User: The target is an NAD(P)-binding domain-containing protein from Mesangiospermae.

Target sequence: MSGKVVCVTGASGYIASWLVKLLLQKGYAVKGSVRDPEEPKKTEHLRQLEGANERLHLLKGNLLEGFI

Starting nanobody, numbered sequentially: QVQLQESGGGLVQAGGSLRLSCAASERISSNDILGWFRQGPGKEREFAAAIIWGDGSTYYADSVKGRFTISRDNDKNTVYLQMNSLKPDDTAVYYCAAFRPPGRSLGHLGSFKIYWGQGTQVTVSS

A model of the two together, with the target as the first chain:
């Protein structure tokens, strides 16, 4: 399972950020979409997660509409 | 798509136990993550417990560790939450959730799909 890439939309939300943390713990690379990757209050918690430095990539996206 | 049906909620005195069940309408695959979230009066929905279907790894919020146990029955497509030593603060609507990766594997592009049950009320009286 490790080494695979997984996408998570709305990554800054509480539910989605919990999912990102779990996936990073399992060794996945994660591409997370957020409204503004440069807004620290919405992204800093994600960037501090263990493994995020190497395996988390935050992207600007409007994929939230497809995530429900 | 998958439908989730919770059962087992109710009224219980502090110190008591309840077991919640959540049956899925479709087969749950090894990459799916099943869990329980809860929403107490005047509070936001918060994580309680989760299980990765394929390898059975479990995760708990600190507030429930040692008292709640999540488990699964693969043949019945059902996840359970055994809740022991219940406290009034455990009073909440408990929601079953399923997180499905897109496509055939976690490596495919797209979003996880989140499916929610309707919720079941747990009330713990003192």
């Amino acid at each position: 399972m490790s080494g695979k890439v997984v996408c998570v939309t709305g990554a800054s939300g509480y539910i989605a950020s919990w999912l990102v943390k779990l996936l990073l713990q399992k060794g996945y690379a994660v591409k997370g979409s957020v409204r503004d990757p440069e807004e620290p209050k919405k992204t800093e918690h994600l960037r501090q997660l263990e493994g995020a430095n190497e395996r988390l990539h935050l992207l600007k996206g409007n994929l939230l509409e497809g995530f429900i | 798509q998958v439908q989730l049906q919770e059962s087992g909620g109710g009224l219980v005195q502090a110190g008591g136990s309840l077991r919640l069940s959540c049956a899925a309408s479709e087969r749950i695959s090894s990459n799916d993550i099943l869990g329980w979230f809860r929403q107490g009066p005047g509070k936001e929905r918060e994580f309680a417990a989760a299980i990765i279907w394929g390898d059975g790894s479990t995760y708990y919020a600190d507030s429930v560790k040692g008292r709640f146990t999540i488990s699964r029955d693969n043949d019945k497509n059902t996840v359970y939450l055994q809740m022991n030593s219940l406290k009034p603060d455990d009073t909440a609507v408990y929601y079953c959730a399923a997180f499905r990766p897109p496509g055939r594997s976690l490596g495919h592009l797209g979003s996880f799909k989140i499916y929610w049950g309707q919720g079941t009320q747990v009330t713990v009286s003192s």

Reply: Nothing here is measured in a lab; every structure and effect is a computed prediction.

User: Does Y59R/L109V/I114V improve this binder's affinity?

Reply: No, predicted affinity drops. In the starting template, CDR2's Y59 rests against target L22, while CDR3's L109 meets target C7 and I114 grazes target I15. The variant has no reliable pose, but adding charge beside a leucine and shortening two side chains may weaken hydrophobic packing.

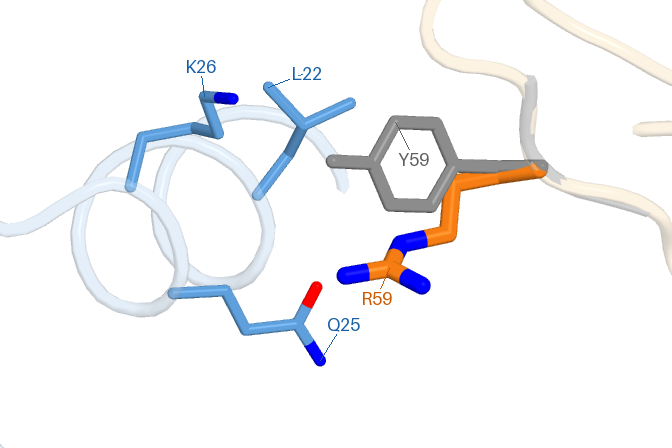
Y59R is overlaid on the template's pose, old side chain gray and new orange, with target L22, Q25 and K26 in blue. Dashes in these pictures mark polar contacts in a single prediction; the text goes by what most predictions agree on, which may be fewer bonds.

User: Does I33S/S57F/G110V improve or worsen binding?

Reply: It worsens predicted binding. The template's I33, in CDR1, leans on target L22, while S57 and G110 brush target K26 and C7. Serine could leave L22 less covered, though the variant cannot be placed confidently enough to tell.

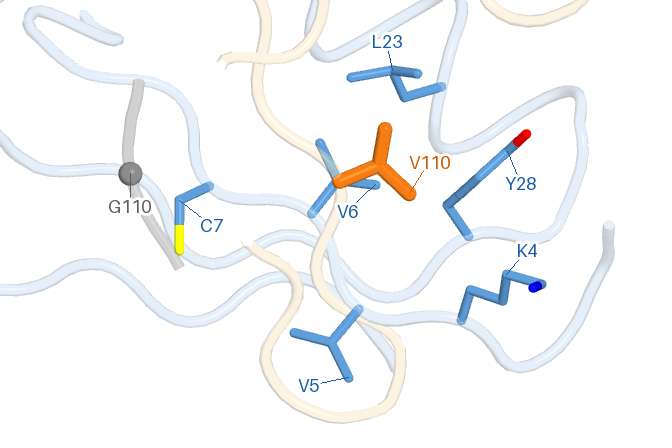
G110V is overlaid on the template's pose near target V5, V6 and C7.

User: If I33V/I52L/L109I were the only difference from the template, would binding stay the same?

Reply: No, it is predicted to decrease. Binder I33 and I52 share target L22, I52 also reaches target K26, and L109 touches target C7. All three swaps remain hydrophobic, so shape may matter, but no dependable pose shows how.

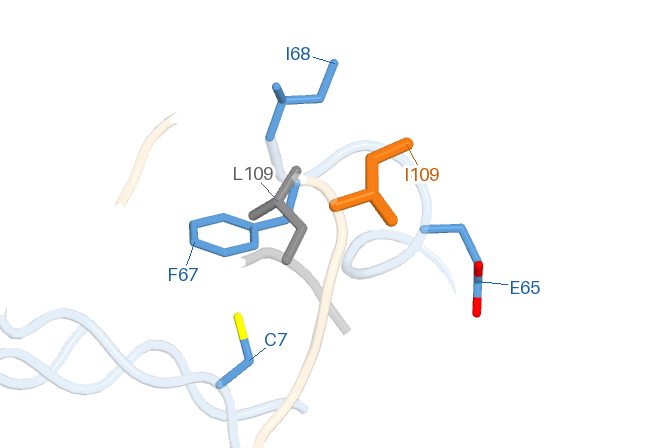
L109I is shown with target C7, F67 and I68.

User: Does F99N/L109I/S111F gain or lose affinity?

Reply: It loses predicted affinity. The template's F99, in CDR3, nestles among target I15, W18 and L19; L109 meets target C7, and S111 hydrogen-bonds to target T9. The new contacts are uncertain, but asparagine seems poorly suited to that greasy patch, and phenylalanine lacks serine's hydroxyl.

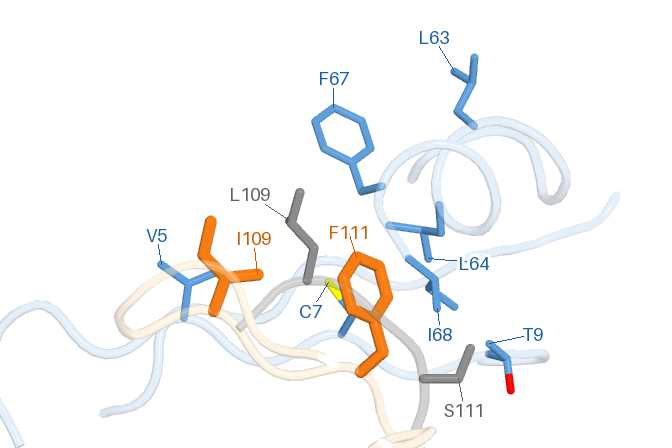
S111F and L109I appear with target C7, T9 and F67.

User: Is D55G/R100D/G107A a stronger binder?

Reply: No, it is modelled as weaker. Glycine removes the CDR2 carboxylate that pairs with target K26, whereas binder R100 and G107 have no lasting target contacts. The missing salt bridge is a plausible cause, although the swaps come together and the pose is unresolved.

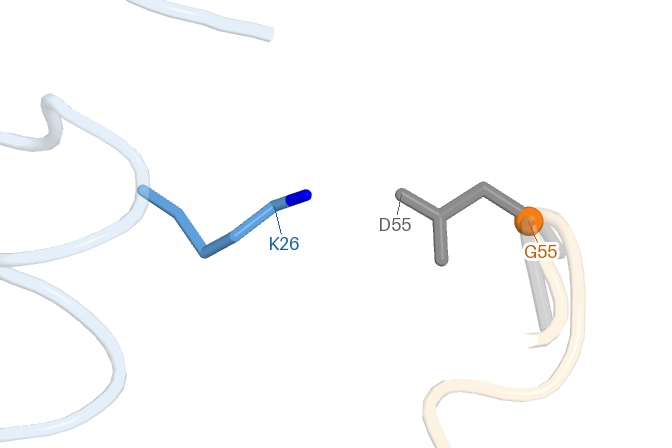
D55G is overlaid on the template's pose beside target K26.

User: Is binding enhanced by N31D/P101L/G110K?

Reply: Yes, predicted binding is enhanced, and this becomes the template. In CDR1, N31 only skims target M1, while D31 forms a salt bridge with target K4. In CDR3, L101 lightly touches target V6 and Y28, where proline had no steady partner. K110 turns a glancing contact with target C7 into a backbone hydrogen bond, despite lying near the like charge of target K4.

Binder L109 also picks up target V5, while F112 loses target V6. Charge pairing and backbone bonding to the strand may together explain the gain.

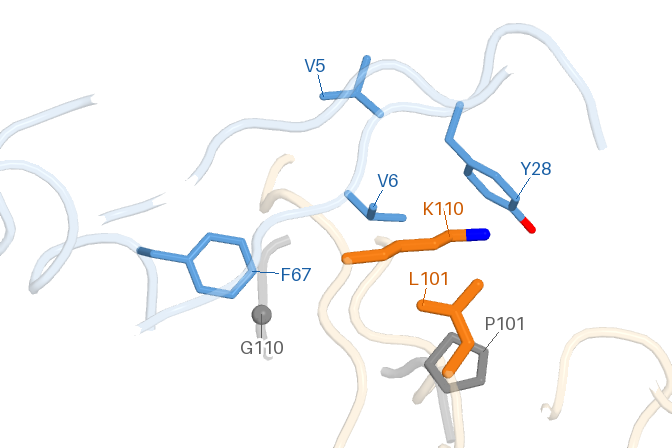
G110K and P101L appear with target V5, V6 and Y28, the old binder overlaid on the new pose.

User: Does I52V/S57N/L109I improve affinity?

Reply: No, computed affinity falls. In this template, I52 contacts target L22 and K26, S57 hydrogen-bonds to that lysine, and L109 sits among target V5, C7, K31 and F67. Even conservative swaps might disturb these fits, but there is no trustworthy pose to check.

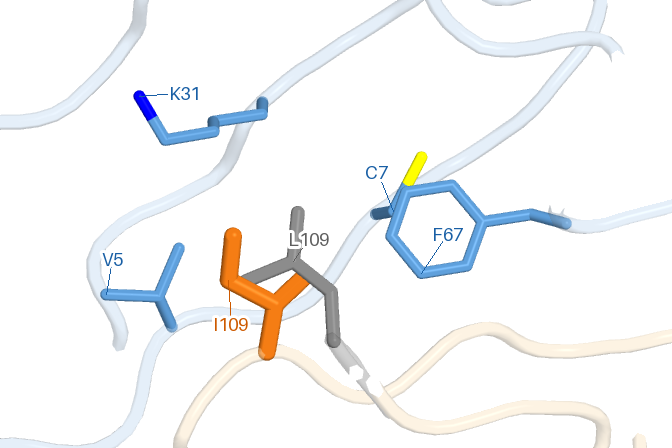
L109I is shown with target V5, C7, K31 and F67.

User: Can you tell me whether L101K/K110N/F112L improves or worsens binding?

Reply: It worsens modelled binding. The template's L101 grazes target V6 and Y28, K110 bonds to the backbone of target C7, and F112 lies against target L19 and L23. The variant's placement is uncertain; one possible cost is putting lysine's charge beside a largely nonpolar surface.

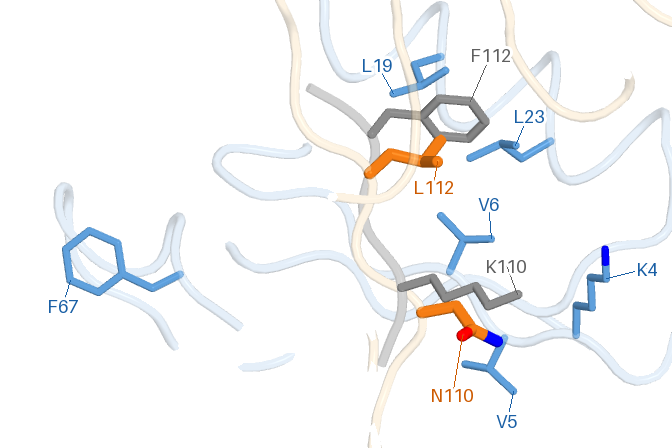
F112L and K110N appear with target K4, L19 and L23.

User: With only D31S/L109K/S111D changed, would binding hold steady?

Reply: No, it is expected to decrease. S31 gives up the salt bridge to target K4. K109 trades leucine's packing against target V5, C7, K31 and F67 for a hydrogen bond to the backbone of target L64, perhaps because K31 repels it. Binder position 111 goes from touching target C7 to hydrogen-bonding with T9, and F112 regains target V6, apparently without making up the difference.

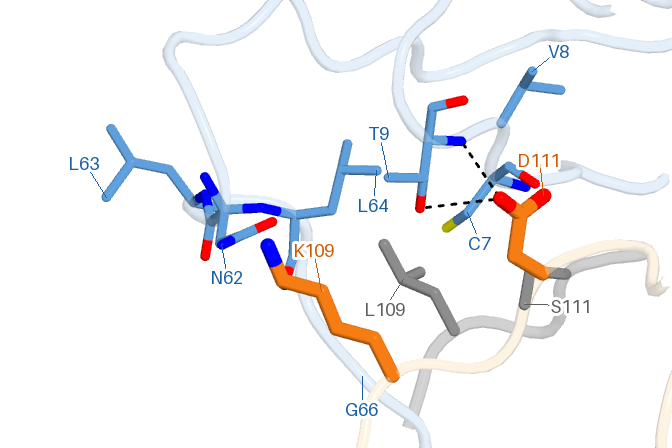
L109K and S111D appear with target C7, T9 and L64, the old binder overlaid on the new pose.

User: Does F99N/L101E/F112P gain or lose affinity against the template?

Reply: It loses a great deal in the prediction, with no convincing pose. Binder F99 and F112 together cover target I15, W18, L19 and L23, and L101 brushes target V6 and Y28. Removing both rings and adding a charge probably strips away much of the hydrophobic contact, and proline may also distort CDR3.

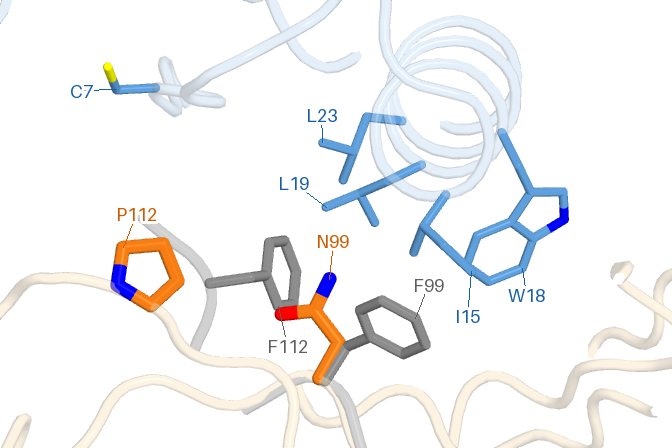
F112P and F99N are overlaid on the template's pose near target I15, W18, L19 and L23.

User: Does D31E/S57T/F99I bind more strongly?

Reply: No, it is predicted to bind more weakly. The template's D31 pairs with target K4, S57 bonds to target K26, and F99 covers target I15, W18 and L19. Each swap keeps the broad chemistry but alters reach or shape. Without a reliable pose, the cause stays open.

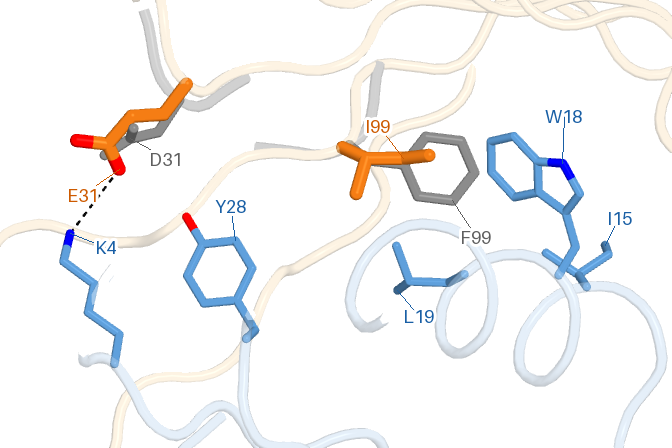
F99I and D31E appear with target K4, I15, W18 and L19.

User: Does S57D/L109E/F112A enhance binding?

Reply: Yes, modelled binding is enhanced, making this the template. D57 replaces a hydrogen bond to target K26 with a salt bridge. E109 touches less than leucine did, but still lies against target C7 and K31 and now pairs with that lysine's charge.

A112 gives up the ring's contacts with target L19 and L23 and bonds to target C7, backbone to backbone. Binder L101 settles against target L23 and Y28, possibly using the vacated space. These gains seem to outweigh losing binder K110's bond to C7 and binder E46's contact with target Y14.

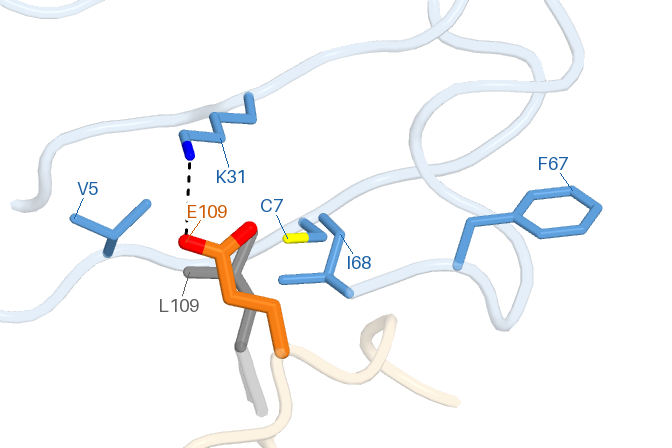
L109E is shown with target V5, C7, K31 and F67.

User: Does affinity improve with D57S/R104S/A112T?

Reply: No, predicted affinity drops. S57 merely grazes target K26, so that salt bridge is gone. T112 keeps the backbone bond to target C7, adds another hydrogen bond there and touches target L19, but binder S111 loses its contact with C7. Position 104 has no steady partner either way. The lost charge pair is a likely contributor.

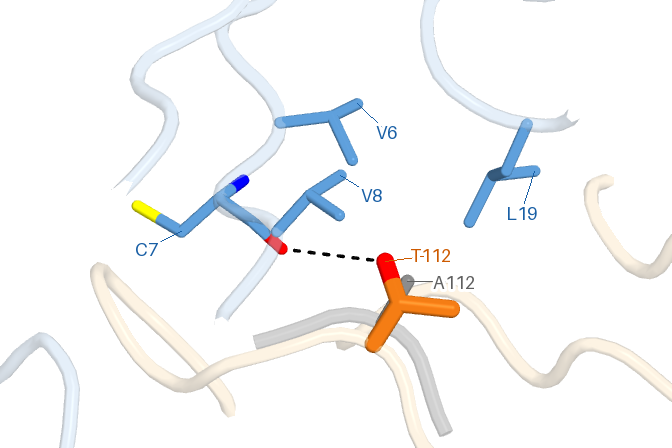
A112T is shown with target V6, C7, V8 and L19.

User: Does F99M/P102G/G107S help or hurt binding?

Reply: It hurts predicted binding. M99 keeps target L19 but lets go of I15 and W18, G102 loses proline's light touch on target V6, and position 107 stays unengaged. The pose shifts: binder E109 and K110 gain contacts along the target strand, while F47, A50 and L101 lose theirs with target Y14, W18 and L23, respectively. The phenyl ring may help seat the binder on the helix.

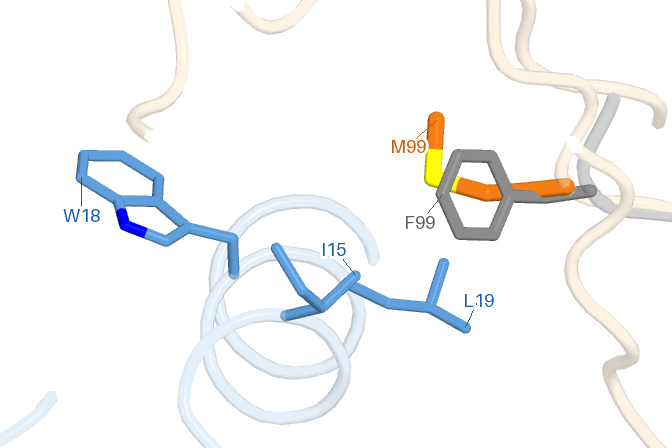
F99M is shown with target I15, W18 and L19.

User: Would binding remain the same with just S30G/Y59S/I114M?

Reply: No, it is predicted to fall sharply. S59 loses tyrosine's contact with target L22, while position 30 remains unengaged and 114 still skims target I15. The binder shifts, with F99 leaving target I15 and W18 for L23, which binder L101 releases. This suggests that Y59 braces the wider interface, though its effect is not isolated.

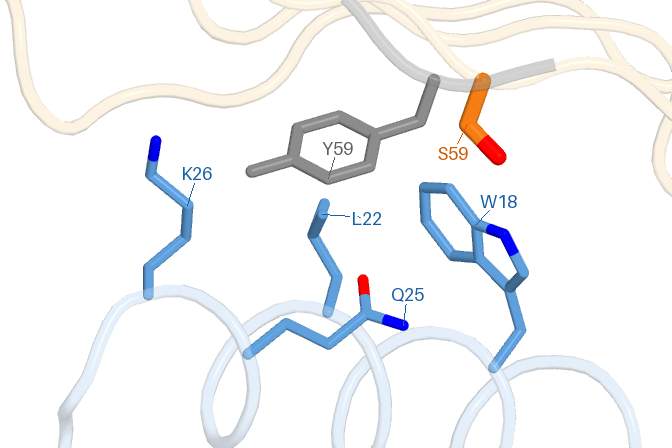
Y59S is shown with target W18, L22, Q25 and K26.

User: Is affinity gained or lost with L101P/R104S/A112F?

Reply: Much is lost, according to the prediction. P101 abandons leucine's contacts with target V6, L23 and Y28, and position 104 still has no steady partner. F112 keeps the backbone bond to target C7 and covers target V6, L19 and L23, but not Y28. The restored ring apparently cannot stand in for binder L101.

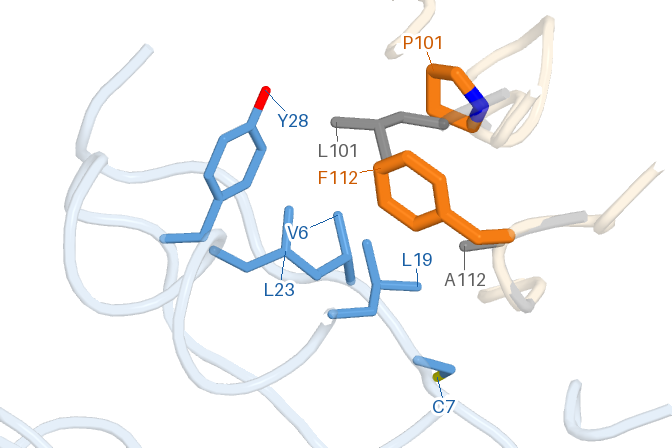
A112F and L101P appear with target V6, L19, L23 and Y28.

User: Is I52V/Y59W/F99Y a stronger binder?

Reply: No, it is modelled as far weaker. V52 still touches target K26, and W59 keeps target L22 while adding K26 and a hydrogen bond to Q25. However, Y99 sits on target L19 and L23, leaving I15 and W18, perhaps because its hydroxyl fits that patch poorly. Binder F47 loses its bond to target Y14 and S111 its contact with target C7. New strand contacts from binder E109 and K110 do not appear to compensate.

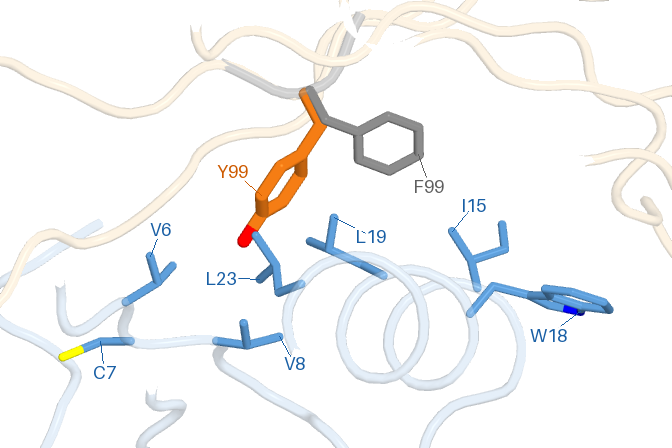
F99Y is shown with target I15, W18, L19 and L23.

User: Is binding enhanced by P102L/G103P/S111I?

Reply: Yes, predicted binding is enhanced, and these swaps join the template. I111 rests on target C7 as serine did, but offers more nonpolar surface. L102 loses a faint contact with target V6, and position 103 has no steady contact before or after. Meanwhile, the binder's unchanged R104 now lies against target C7, F67 and I68. Moving the proline may reshape CDR3 to bring it there.

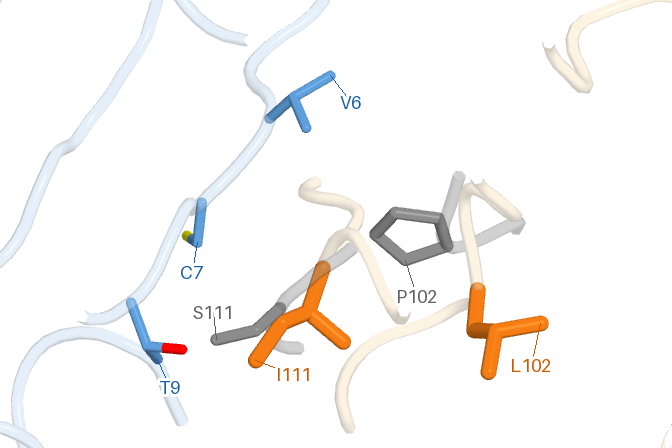
S111I and P102L appear with target V6, C7 and T9.

User: Which design is best overall?

Reply: The one carrying N31D/S57D/P101L/P102L/G103P/L109E/G110K/S111I/F112A. It is predicted to bind far better than the start, with a confidently modelled interface.

Final sequence: QVQLQESGGGLVQAGGSLRLSCAASERISSDDILGWFRQGPGKEREFAAAIIWGDGDTYYADSVKGRFTISRDNDKNTVYLQMNSLKPDDTAVYYCAAFRLLPRSLGHEKIAKIYWGQGTQVTVSS

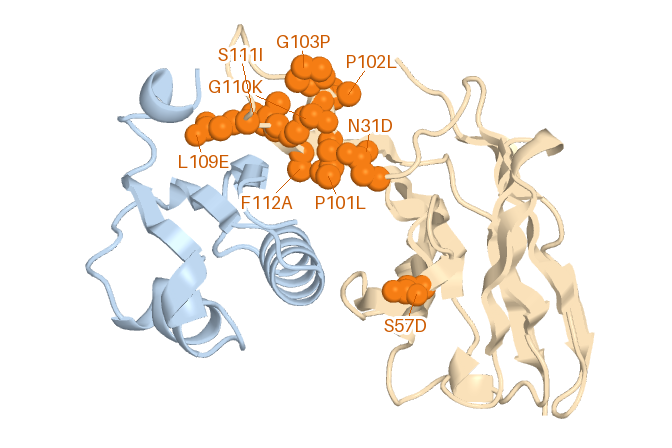
The whole final complex shows the target in pale blue, the binder in pale orange and the side chains that differ from the start as orange spheres.

User: What does this target want from a binder?

Reply: The predictions favor hydrophobic cover for the target helix. Binder F99, A50 and framework F37, F47 and W116 surround the patch formed by target I15, W18 and L19. Binder I33, I52 and Y59 cover target L22, and L101 spans target V6, L23 and Y28.

They also favor acidic side chains facing target lysines: D55 and D57 for K26, and E109 for K31. Binder D31 pairs with target K4 when introduced, though that is not among the final contacts. Along the target strand, binder K110 and a small A112 supply backbone bonds to V5 and C7, with I111 and R104 packing alongside.

The predictions disfavor replacing F99, even with tyrosine, shrinking Y59, putting proline or a charge at 101 or lysine at 109, and removing the CDR2 acids. Because every variant combines swaps, each of these preferences remains an inference.